Researcher: The target is a YdhG-like domain-containing protein: MKSEVAKSIDEYIGRFPKDVQDILQKVRSIIQKEAPEASEAISYAMPTFVQNGNLVHFAAYAKHIGFYALPSGNLAFQKEISKYKNGKGSIQFPLDEPIPYTLIKKIVKFRVSENLEKQKKKTQKKKTTNSKKPILKKS

The starting design is a 68-residue minibinder: SEQRERVRRMLEEASRYQYLFSDFDRFFVAELKDMLEKGDMDPDDYRFGDEILYEILQKVARKLRRQQ

A model of the two together, with the target as the first chain:
Amino acid sequence: MKSEVAKSIDEYIGRFPKDVQDILQKVRSIIQKEAPEASEAISYAMPTFVQNGNLVHFAAYAKHIGFYALPSGNLAFQKEISKYKNGKGSIQFPLDEPIPYTLIKKIVKFRVSENLEKQKKKTQKKKTTNSKKPILKKS
Amino acid sequence: SEQRERVRRMLEEASRYQYLFSDFDRFFVAELKDMLEKGDMDPDDYRFGDEILYEILQKVARKLRRQQ
Repeated sequence: MKSEVAKSIDEYIGRFPKDVQDILQKVRSIIQKEAPEASEAISYAMPTFVQNGNLVHFAAYAKHIGFYALPSGNLAFQKEISKYKNGKGSIQFPLDEPIPYTLIKKIVKFRVSENLEKQKKKTQKKKTTNSKKPILKKS
Repeated sequence: SEQRERVRRMLEEASRYQYLFSDFDRFFVAELKDMLEKGDMDPDDYRFGDEILYEILQKVARKLRRQQ
């Protein structure tokens, strides 16, 4: 039974061979630059960035980097993602090919905006619930 | 296999609490269901499933305690 989940992105990355560490640090750096207000965390046992909720997750596997930015992220970049093995909200970047850091940057930018909009709606909904009877705003 | 059955059981338990899922919880559960159905899971896939589902079940348990 696996009971030792890495407690930080540094600890997570340190568990891999040097060449994989270099790739993971570059992915981390690109996300930091695109989302400078995001904080780091570990969720689902993988590196996670948080800004108005979980933003993106990424992990290293035997032959690829897994990148997870929700189905909305995959849909928004469907054309650019189509050359990679992908699910609804997952993308696999092969380790034996160049990692598309510019694509990662674009997806992170989208997710930052999406989380902000979701947070605004959640805050607006909470204020309406707290202050009065539920007269739903239709907008 | 034993790994497959473990992930299947955890997935079934987690799915009973879909109303408590976050966006990422919902996405990861859907991804794992698809992987199990296709049947081509390797050791990384089983580790992925185990780690995802453990966290989801932990969060569900915490939320259920707060409702009591």

Where do they meet?

Modeller: The binder's second and third helices lie against target strands and loops, including Tyr44, Met46, His57, Tyr61, Tyr68 and the stretch around Gly89. All structures and outcomes here are computed, not measured. Each step mutates the parent sequence, meaning the best binder so far, and the contact partners we name belong to the target.

Researcher: Start with serine 22 to threonine. This loop serine grazes the target's Tyr44. Is predicted binding preserved?

Modeller: Yes, essentially preserved. Threonine grazes Tyr44 too, so its extra methyl seems to add little. The parent sequence stays.

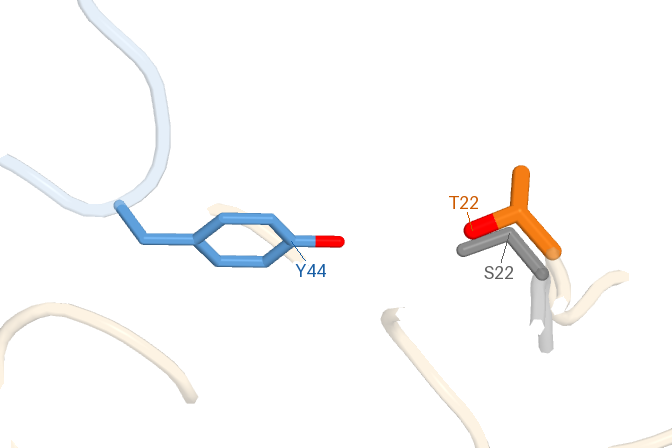
Serine 22 to threonine beside the target's Tyr44, with the old side chain gray, the new one orange and target residues blue. Each close-up shows one of several predicted models, with close polar atoms joined by dashes; the discussion ignores those that don't recur across predictions.

Researcher: Glu31, in the second helix, hydrogen-bonds to the target's Ser90. Is glutamate 31 to aspartate likely to strengthen binding?

Modeller: No, it probably weakens it greatly, and no reliable pose emerges. Aspartate keeps the charge but is a carbon shorter, which may make that loop harder to engage.

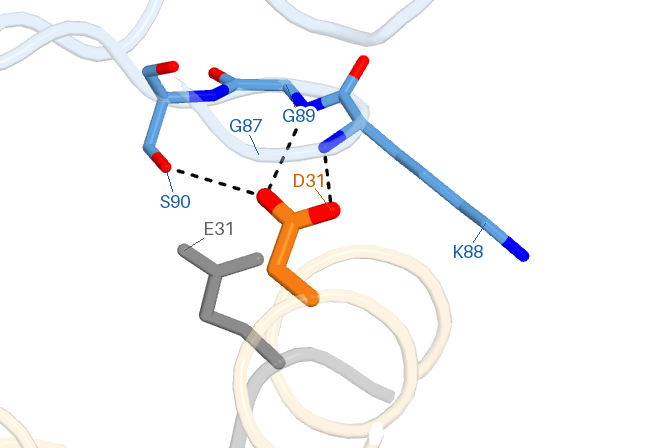
Glutamate 31 to aspartate, with the target's Gly87, Lys88, Gly89 and Ser90.

Researcher: Next are aspartate 23 to leucine, phenylalanine 27 to lysine and phenylalanine 48 to glutamate. Asp23 touches Leu70 and pairs with Lys118; Phe27 rests on Tyr68, Pro71, Gly89 and Ser90; Phe48 meets Met46 and Tyr68. I only have budget for predicted improvements. Does this qualify?

Modeller: It doesn't; predicted binding drops sharply, with no convincing placement. Putting charges where two rings cover largely nonpolar surface is a plausible cause, though the mutations can't be separated.

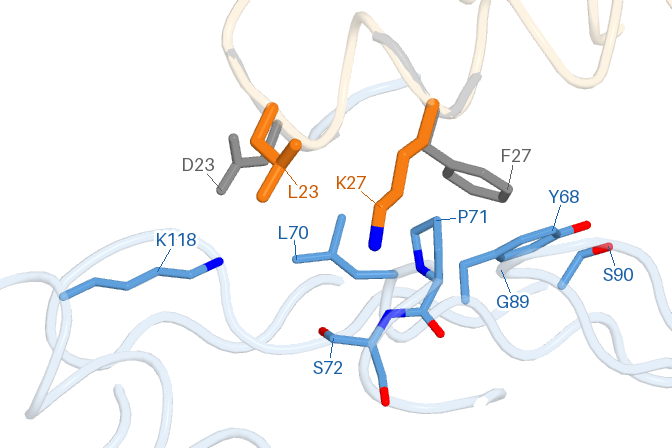
Phenylalanine 27 to lysine and aspartate 23 to leucine, overlaid on the parent's pose near the target's Tyr68, Leu70, Pro71 and Lys118.

Researcher: Consider phenylalanine 28 to methionine, aspartate 50 to threonine and glutamate 51 to lysine. Phe28 sits against Tyr44, His57 and Tyr68, Asp50 has no lasting contact, and Glu51 touches Ala45. Would the modelled variant lose grip?

Modeller: Yes, its predicted grip would loosen. Met28 touches Tyr44 and Met46 but misses His57 and Tyr68. Thr50 stays unengaged, and Lys51 only brushes Glu4 and Ala45. A flexible chain may fill this aromatic hollow less well than a ring.

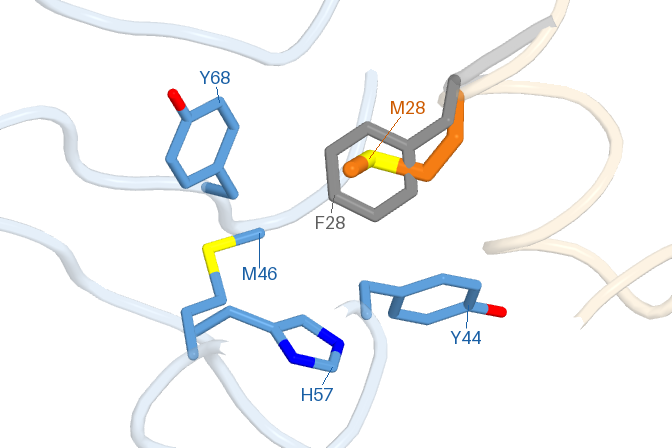
Phenylalanine 28 to methionine among the target's Tyr44, Met46, His57 and Tyr68.

Researcher: Take phenylalanine 27 to isoleucine, arginine 47 to lysine and lysine 59 to glutamate. Phe27 covers the patch by Tyr68 and Pro71, while Arg47 skims Tyr61 and Lys59 skims Tyr44. Tell me if these compromise predicted binding.

Modeller: Yes, in the model it is compromised. Ile27 keeps Pro71 and Gly89 but loses Tyr68 and Ser90, and Glu59 makes no stable contact. Lys47 gains a salt bridge to Glu4, which apparently cannot offset the lost packing.

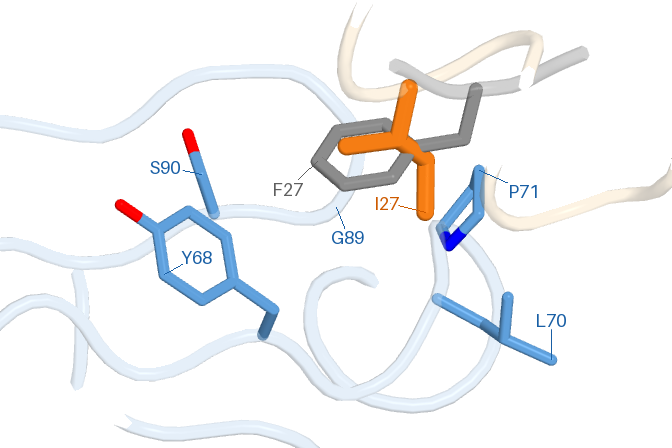
Phenylalanine 27 to isoleucine near the target's Tyr68, Pro71, Gly89 and Ser90.

Researcher: Now phenylalanine 24 to serine, phenylalanine 27 to glutamine and glutamate 31 to glutamine. Phe24 nestles among Tyr44, Asn54, Leu55, His57, Ala69 and Leu70, with Phe27 on Pro71 and Glu31 bonded to Ser90. Is this a weaker or stronger partner?

Modeller: Much weaker, the prediction suggests, with no dependable pose. Losing two rings and a charge together probably strips too much from the second helix's contact face.

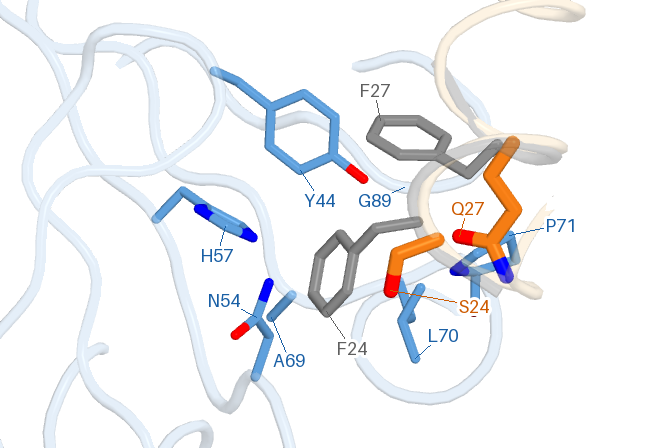
Phenylalanine 24 to serine and phenylalanine 27 to glutamine, overlaid on the parent's pose near the target's Tyr44, His57, Leu70 and Pro71.

Researcher: What about aspartate 23 to tyrosine alone? Asp23 lies on Leu70 and forms a salt bridge with Lys118. Is predicted binding preserved?

Modeller: Preserved and greatly improved, so this becomes the parent sequence. Tyr23 lies on Leu70 without the salt bridge. The binder's Glu31 gains a hydrogen bond to the Gly89 backbone and its Arg47 settles onto Tyr61, while Phe24 and Phe27 shed some contacts. A ring may suit nonpolar Leu70 better than a carboxylate, or the benefit may come from the reseating.

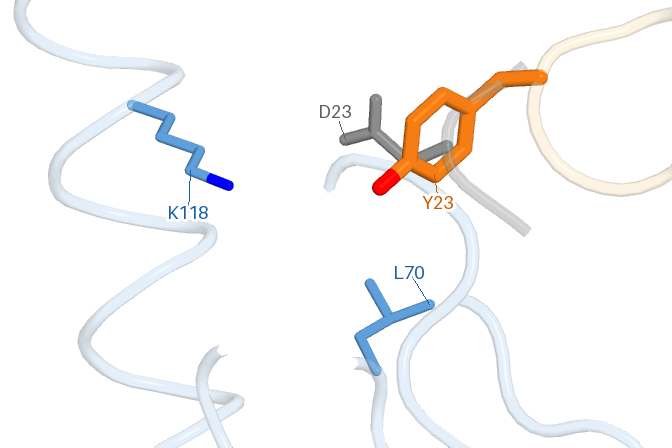
Aspartate 23 to tyrosine with the target's Leu70 and Lys118.

Researcher: Next come aspartate 25 to asparagine, aspartate 44 to glutamine and arginine 47 to glutamate. Asp25 hydrogen-bonds to the target's Tyr44. The binder's Asp44 bonds to His64 and the backbone of Ala62 and Lys63, and Arg47 leans on Tyr61. Are these likely to strengthen binding?

Modeller: No, they probably weaken it severely, leaving no trustworthy pose. Disturbed hydrogen bonds and the charge reversal could each contribute.

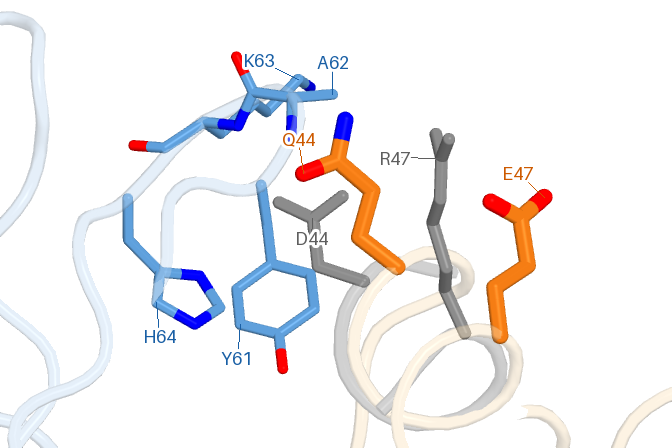
Aspartate 44 to glutamine and arginine 47 to glutamate, overlaid on the parent's pose beside the target's Tyr61, Ala62, Lys63 and His64.

Researcher: Try tyrosine 23 to arginine, glutamate 31 to aspartate and glutamate 55 to aspartate. Tyr23 touches Leu70. Glu31 now bonds to Ser90 and the Lys88 and Gly89 backbone, and Glu55 to the Tyr44 and Ala45 backbone. Does this qualify for my budget?

Modeller: It doesn't; predicted binding goes down. Arg23 keeps Leu70 but sits near the like charge of Lys118. Asp31 holds Lys88 and Ser90 this time but misses Gly89, and Asp55 touches Tyr44 without the backbone bonds. Repulsion and shorter reach are both plausible costs.

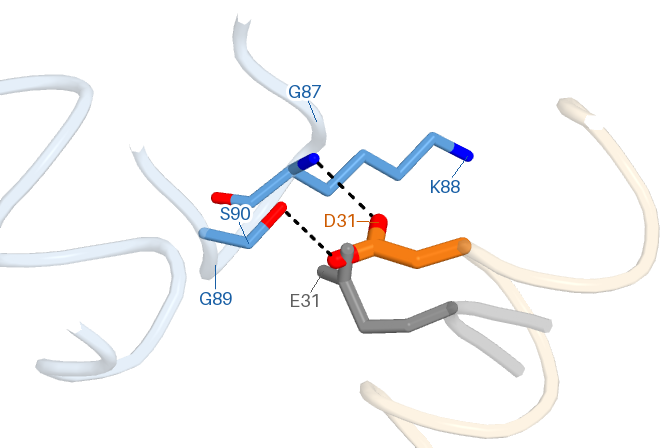
Glutamate 31 to aspartate against the target's Gly87, Lys88, Gly89 and Ser90.

Researcher: Then phenylalanine 24 to glutamine, phenylalanine 28 to isoleucine and methionine 35 to arginine. Both rings touch Tyr44 and His57, and Met35 just reaches Gln92. Would the modelled variant lose grip?

Modeller: Yes, its predicted grip would loosen greatly, and it adopts a different pose. Gln24 moves to Ala45 and Tyr61, Ile28 touches Tyr44 and Met46, and Arg35 bonds to Tyr44. The two rings may help hold the helix in register.

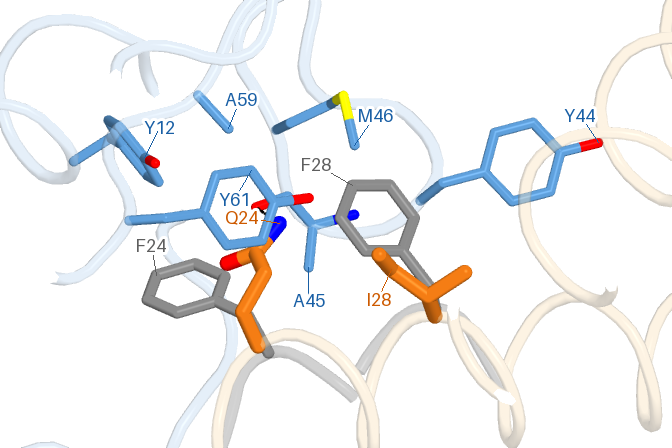
Phenylalanine 24 to glutamine and phenylalanine 28 to isoleucine, with the old binder overlaid on the new pose near the target's Tyr44, Ala45, Met46 and Tyr61.

Researcher: Consider aspartate 25 to threonine, aspartate 44 to glutamate and aspartate 45 to glutamate. Asp25 bonds to the target's Tyr44, Asp44 to the Ala62–His64 stretch, and Asp45 to Lys85 and Gln92. Tell me if these compromise predicted binding.

Modeller: Yes, badly; the model finds no secure pose. Two of the mutations keep their charge, so side-chain length may matter, but losing Asp25 could also explain it.

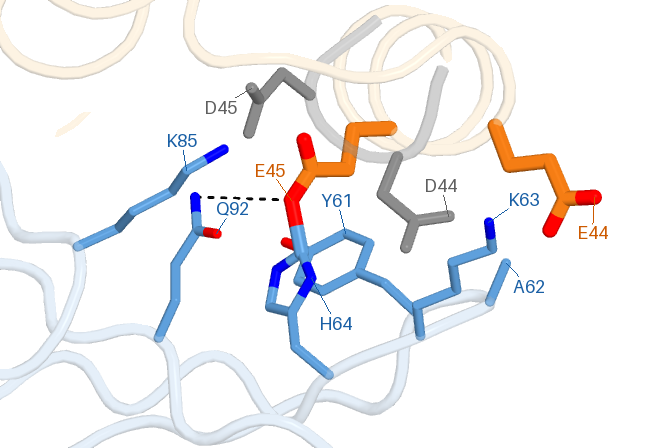
Aspartate 44 to glutamate and aspartate 45 to glutamate near the target's Tyr61, His64, Lys85 and Gln92.

Researcher: Now glutamate 31 to glutamine, glutamate 51 to aspartate and glutamate 55 to arginine. Glu31 holds the Lys88–Ser90 stretch, Glu51 touches Ala45, and Glu55 bonds to the Tyr44 and Ala45 backbone. Weaker or stronger?

Modeller: Far weaker, it appears from the prediction, with no settled placement. Carboxylates are good acceptors for backbone NH groups. Glutamine is a poorer one and arginine's side chain donates instead, so both attachments may suffer.

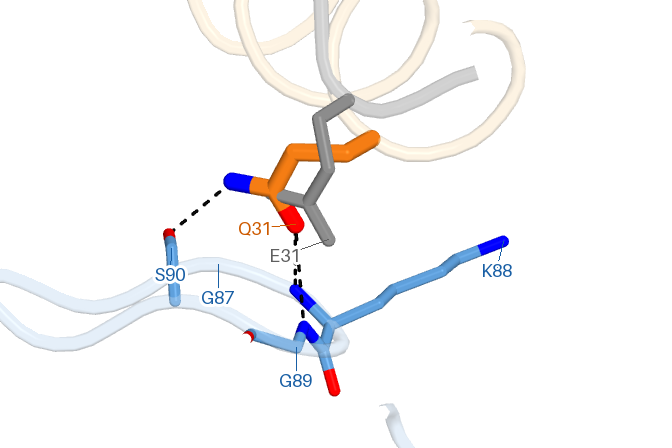
Glutamate 31 to glutamine beside the target's Gly87, Lys88, Gly89 and Ser90.

Researcher: Take phenylalanine 24 to glutamate alone. The ring contacts Tyr44, Asn54, His57 and Leu70. Is predicted binding preserved?

Modeller: No, it's reduced. Glu24 still touches Tyr44 and Leu70 and adds hydrogen bonds to Asn54 and His57, but the binder's Phe28 loses His57 and its Phe48 loses Met46. The new bonds probably don't repay the cost of replacing a ring with a partly buried charge.

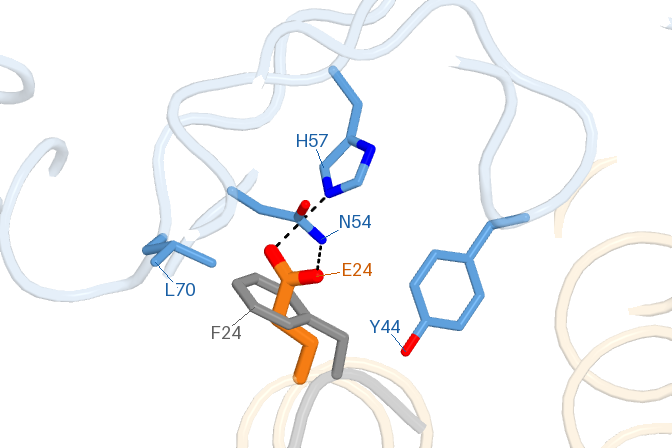
Phenylalanine 24 to glutamate among the target's Tyr44, Asn54, His57 and Leu70.

Researcher: Leu36, in the second helix, makes no regular target contact. Is leucine 36 to asparagine likely to strengthen binding?

Modeller: No, it probably weakens it a great deal. Asn36 is also clear of the target, so the contacts don't explain this. Leucine may support the binder's own fold, and asparagine is a poor helix former.

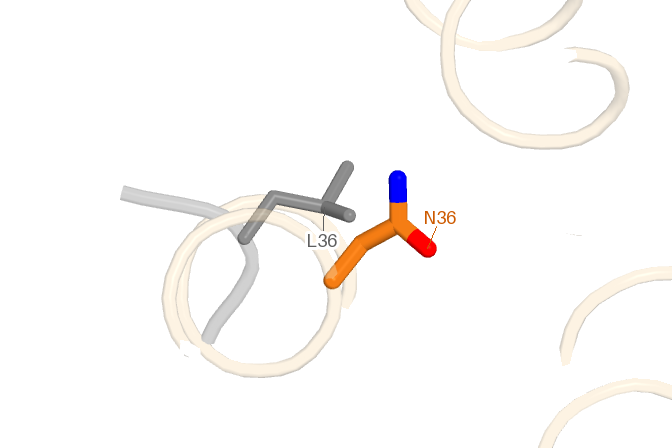
Leucine 36 to asparagine, with no target residue close enough to draw.

Researcher: Arg47 rests on the target's Tyr61. Does arginine 47 to glutamate, by itself, qualify for my budget?

Modeller: It doesn't; predicted binding falls steeply. Glu47 still touches Tyr61, so lost contact isn't the explanation. Charge may be, since a cation suits an aromatic face, and lysine here earlier paired with the target's Glu4, which glutamate would repel.

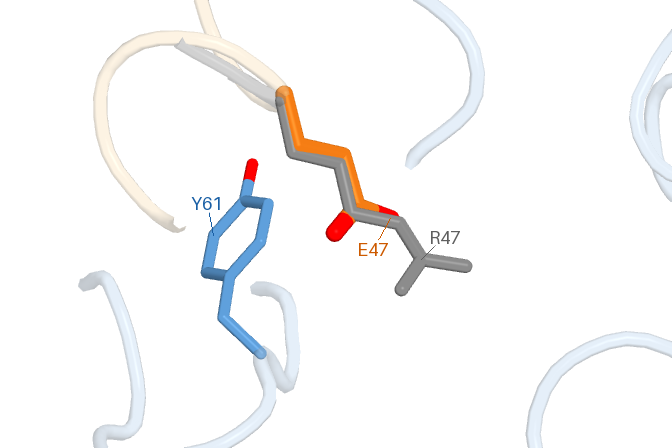
Arginine 47 to glutamate next to the target's Tyr61.

Researcher: Glu31 bonds to Ser90 and the Lys88 and Gly89 backbone. With glutamate 31 to phenylalanine, would the modelled binder lose grip?

Modeller: Yes, its predicted grip would loosen drastically, with no credible pose. Phenylalanine cannot make those hydrogen bonds, and its bulk may crowd the loop.

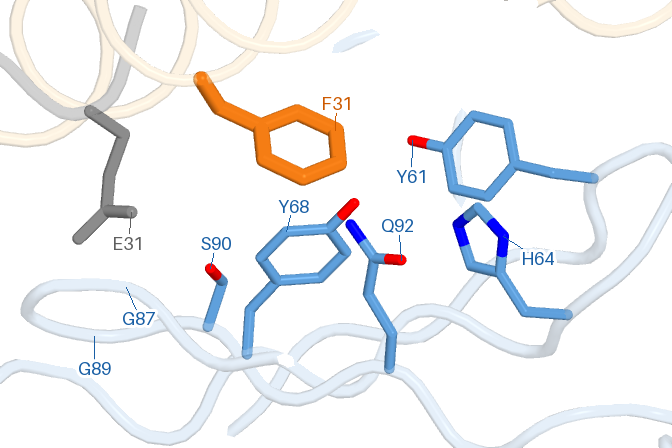
Glutamate 31 to phenylalanine near the target's Tyr68, Gly87, Gly89, Ser90 and Gln92.

Researcher: Next are aspartate 44 to arginine, phenylalanine 48 to leucine and aspartate 50 to tyrosine. Asp44 bonds to the Ala62–His64 stretch, Phe48 contacts Met46, Tyr61 and Tyr68, and Asp50 has no persistent partner. Tell me if these compromise predicted binding.

Modeller: They don't; they strengthen it in the model, and all three carry forward. The pose shifts. Arg44 touches Ala62, despite the like charge of nearby Lys63, and Leu48 keeps only Tyr61. Tyr50 lies against Met1 and bonds to its backbone.

Elsewhere, the binder's Met35 gains Tyr61, Lys38 bonds to the Asn86 backbone and Asp40 pairs with Lys85, while Tyr23 leaves Leu70 and Arg47 leaves Tyr61. The new contacts seem to outweigh the losses, but no single mutation can take the credit.

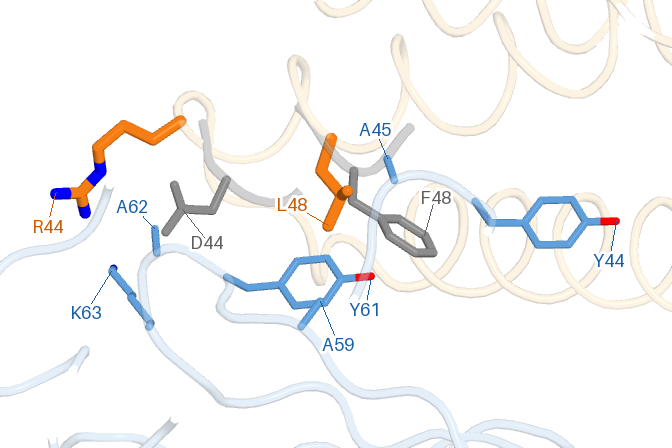
Aspartate 44 to arginine and phenylalanine 48 to leucine, with the old binder overlaid on the new pose near the target's Tyr61, Ala62 and Lys63.

Researcher: Which design is best overall?

Modeller: That one, with Tyr23, Arg44, Leu48 and Tyr50. It has a confidently modelled interface and is predicted to bind far better than the starting design: SEQRERVRRMLEEASRYQYLFSYFDRFFVAELKDMLEKGDMDPRDYRLGYEILYEILQKVARKLRRQQ

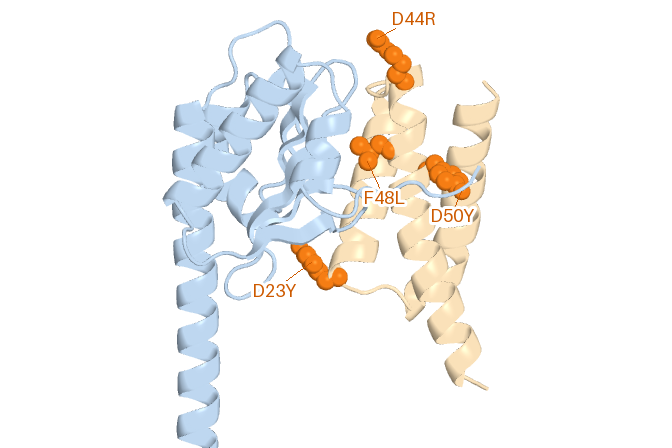
The final complex, with the target pale blue, the binder pale orange and side chains that differ from the start as orange spheres.

Researcher: So what does this target want from a binder?

Modeller: The predictions favor aromatic rings at binder positions 24, 27 and 28, covering the target's Tyr44, His57, Tyr68, Leu70 and Pro71. They favor glutamate at 31, reaching the target's Lys88–Ser90 stretch. Asp25 and Glu55 hydrogen-bond to the target's Tyr44 and look worth keeping, though neither was changed alone.

On the binder, tyrosine is preferred to aspartate at 23, even though its Leu70 contact doesn't last. Arg44, Leu48 and Tyr50 are supported only as a set, with the third helix reaching the target's N-terminus. The predictions argue against polar or smaller replacements for the second helix's three phenylalanines, shortening or removing the acid at 31, a negative charge at 47, and swapping Leu36 for asparagine, even though that leucine stays clear of the target.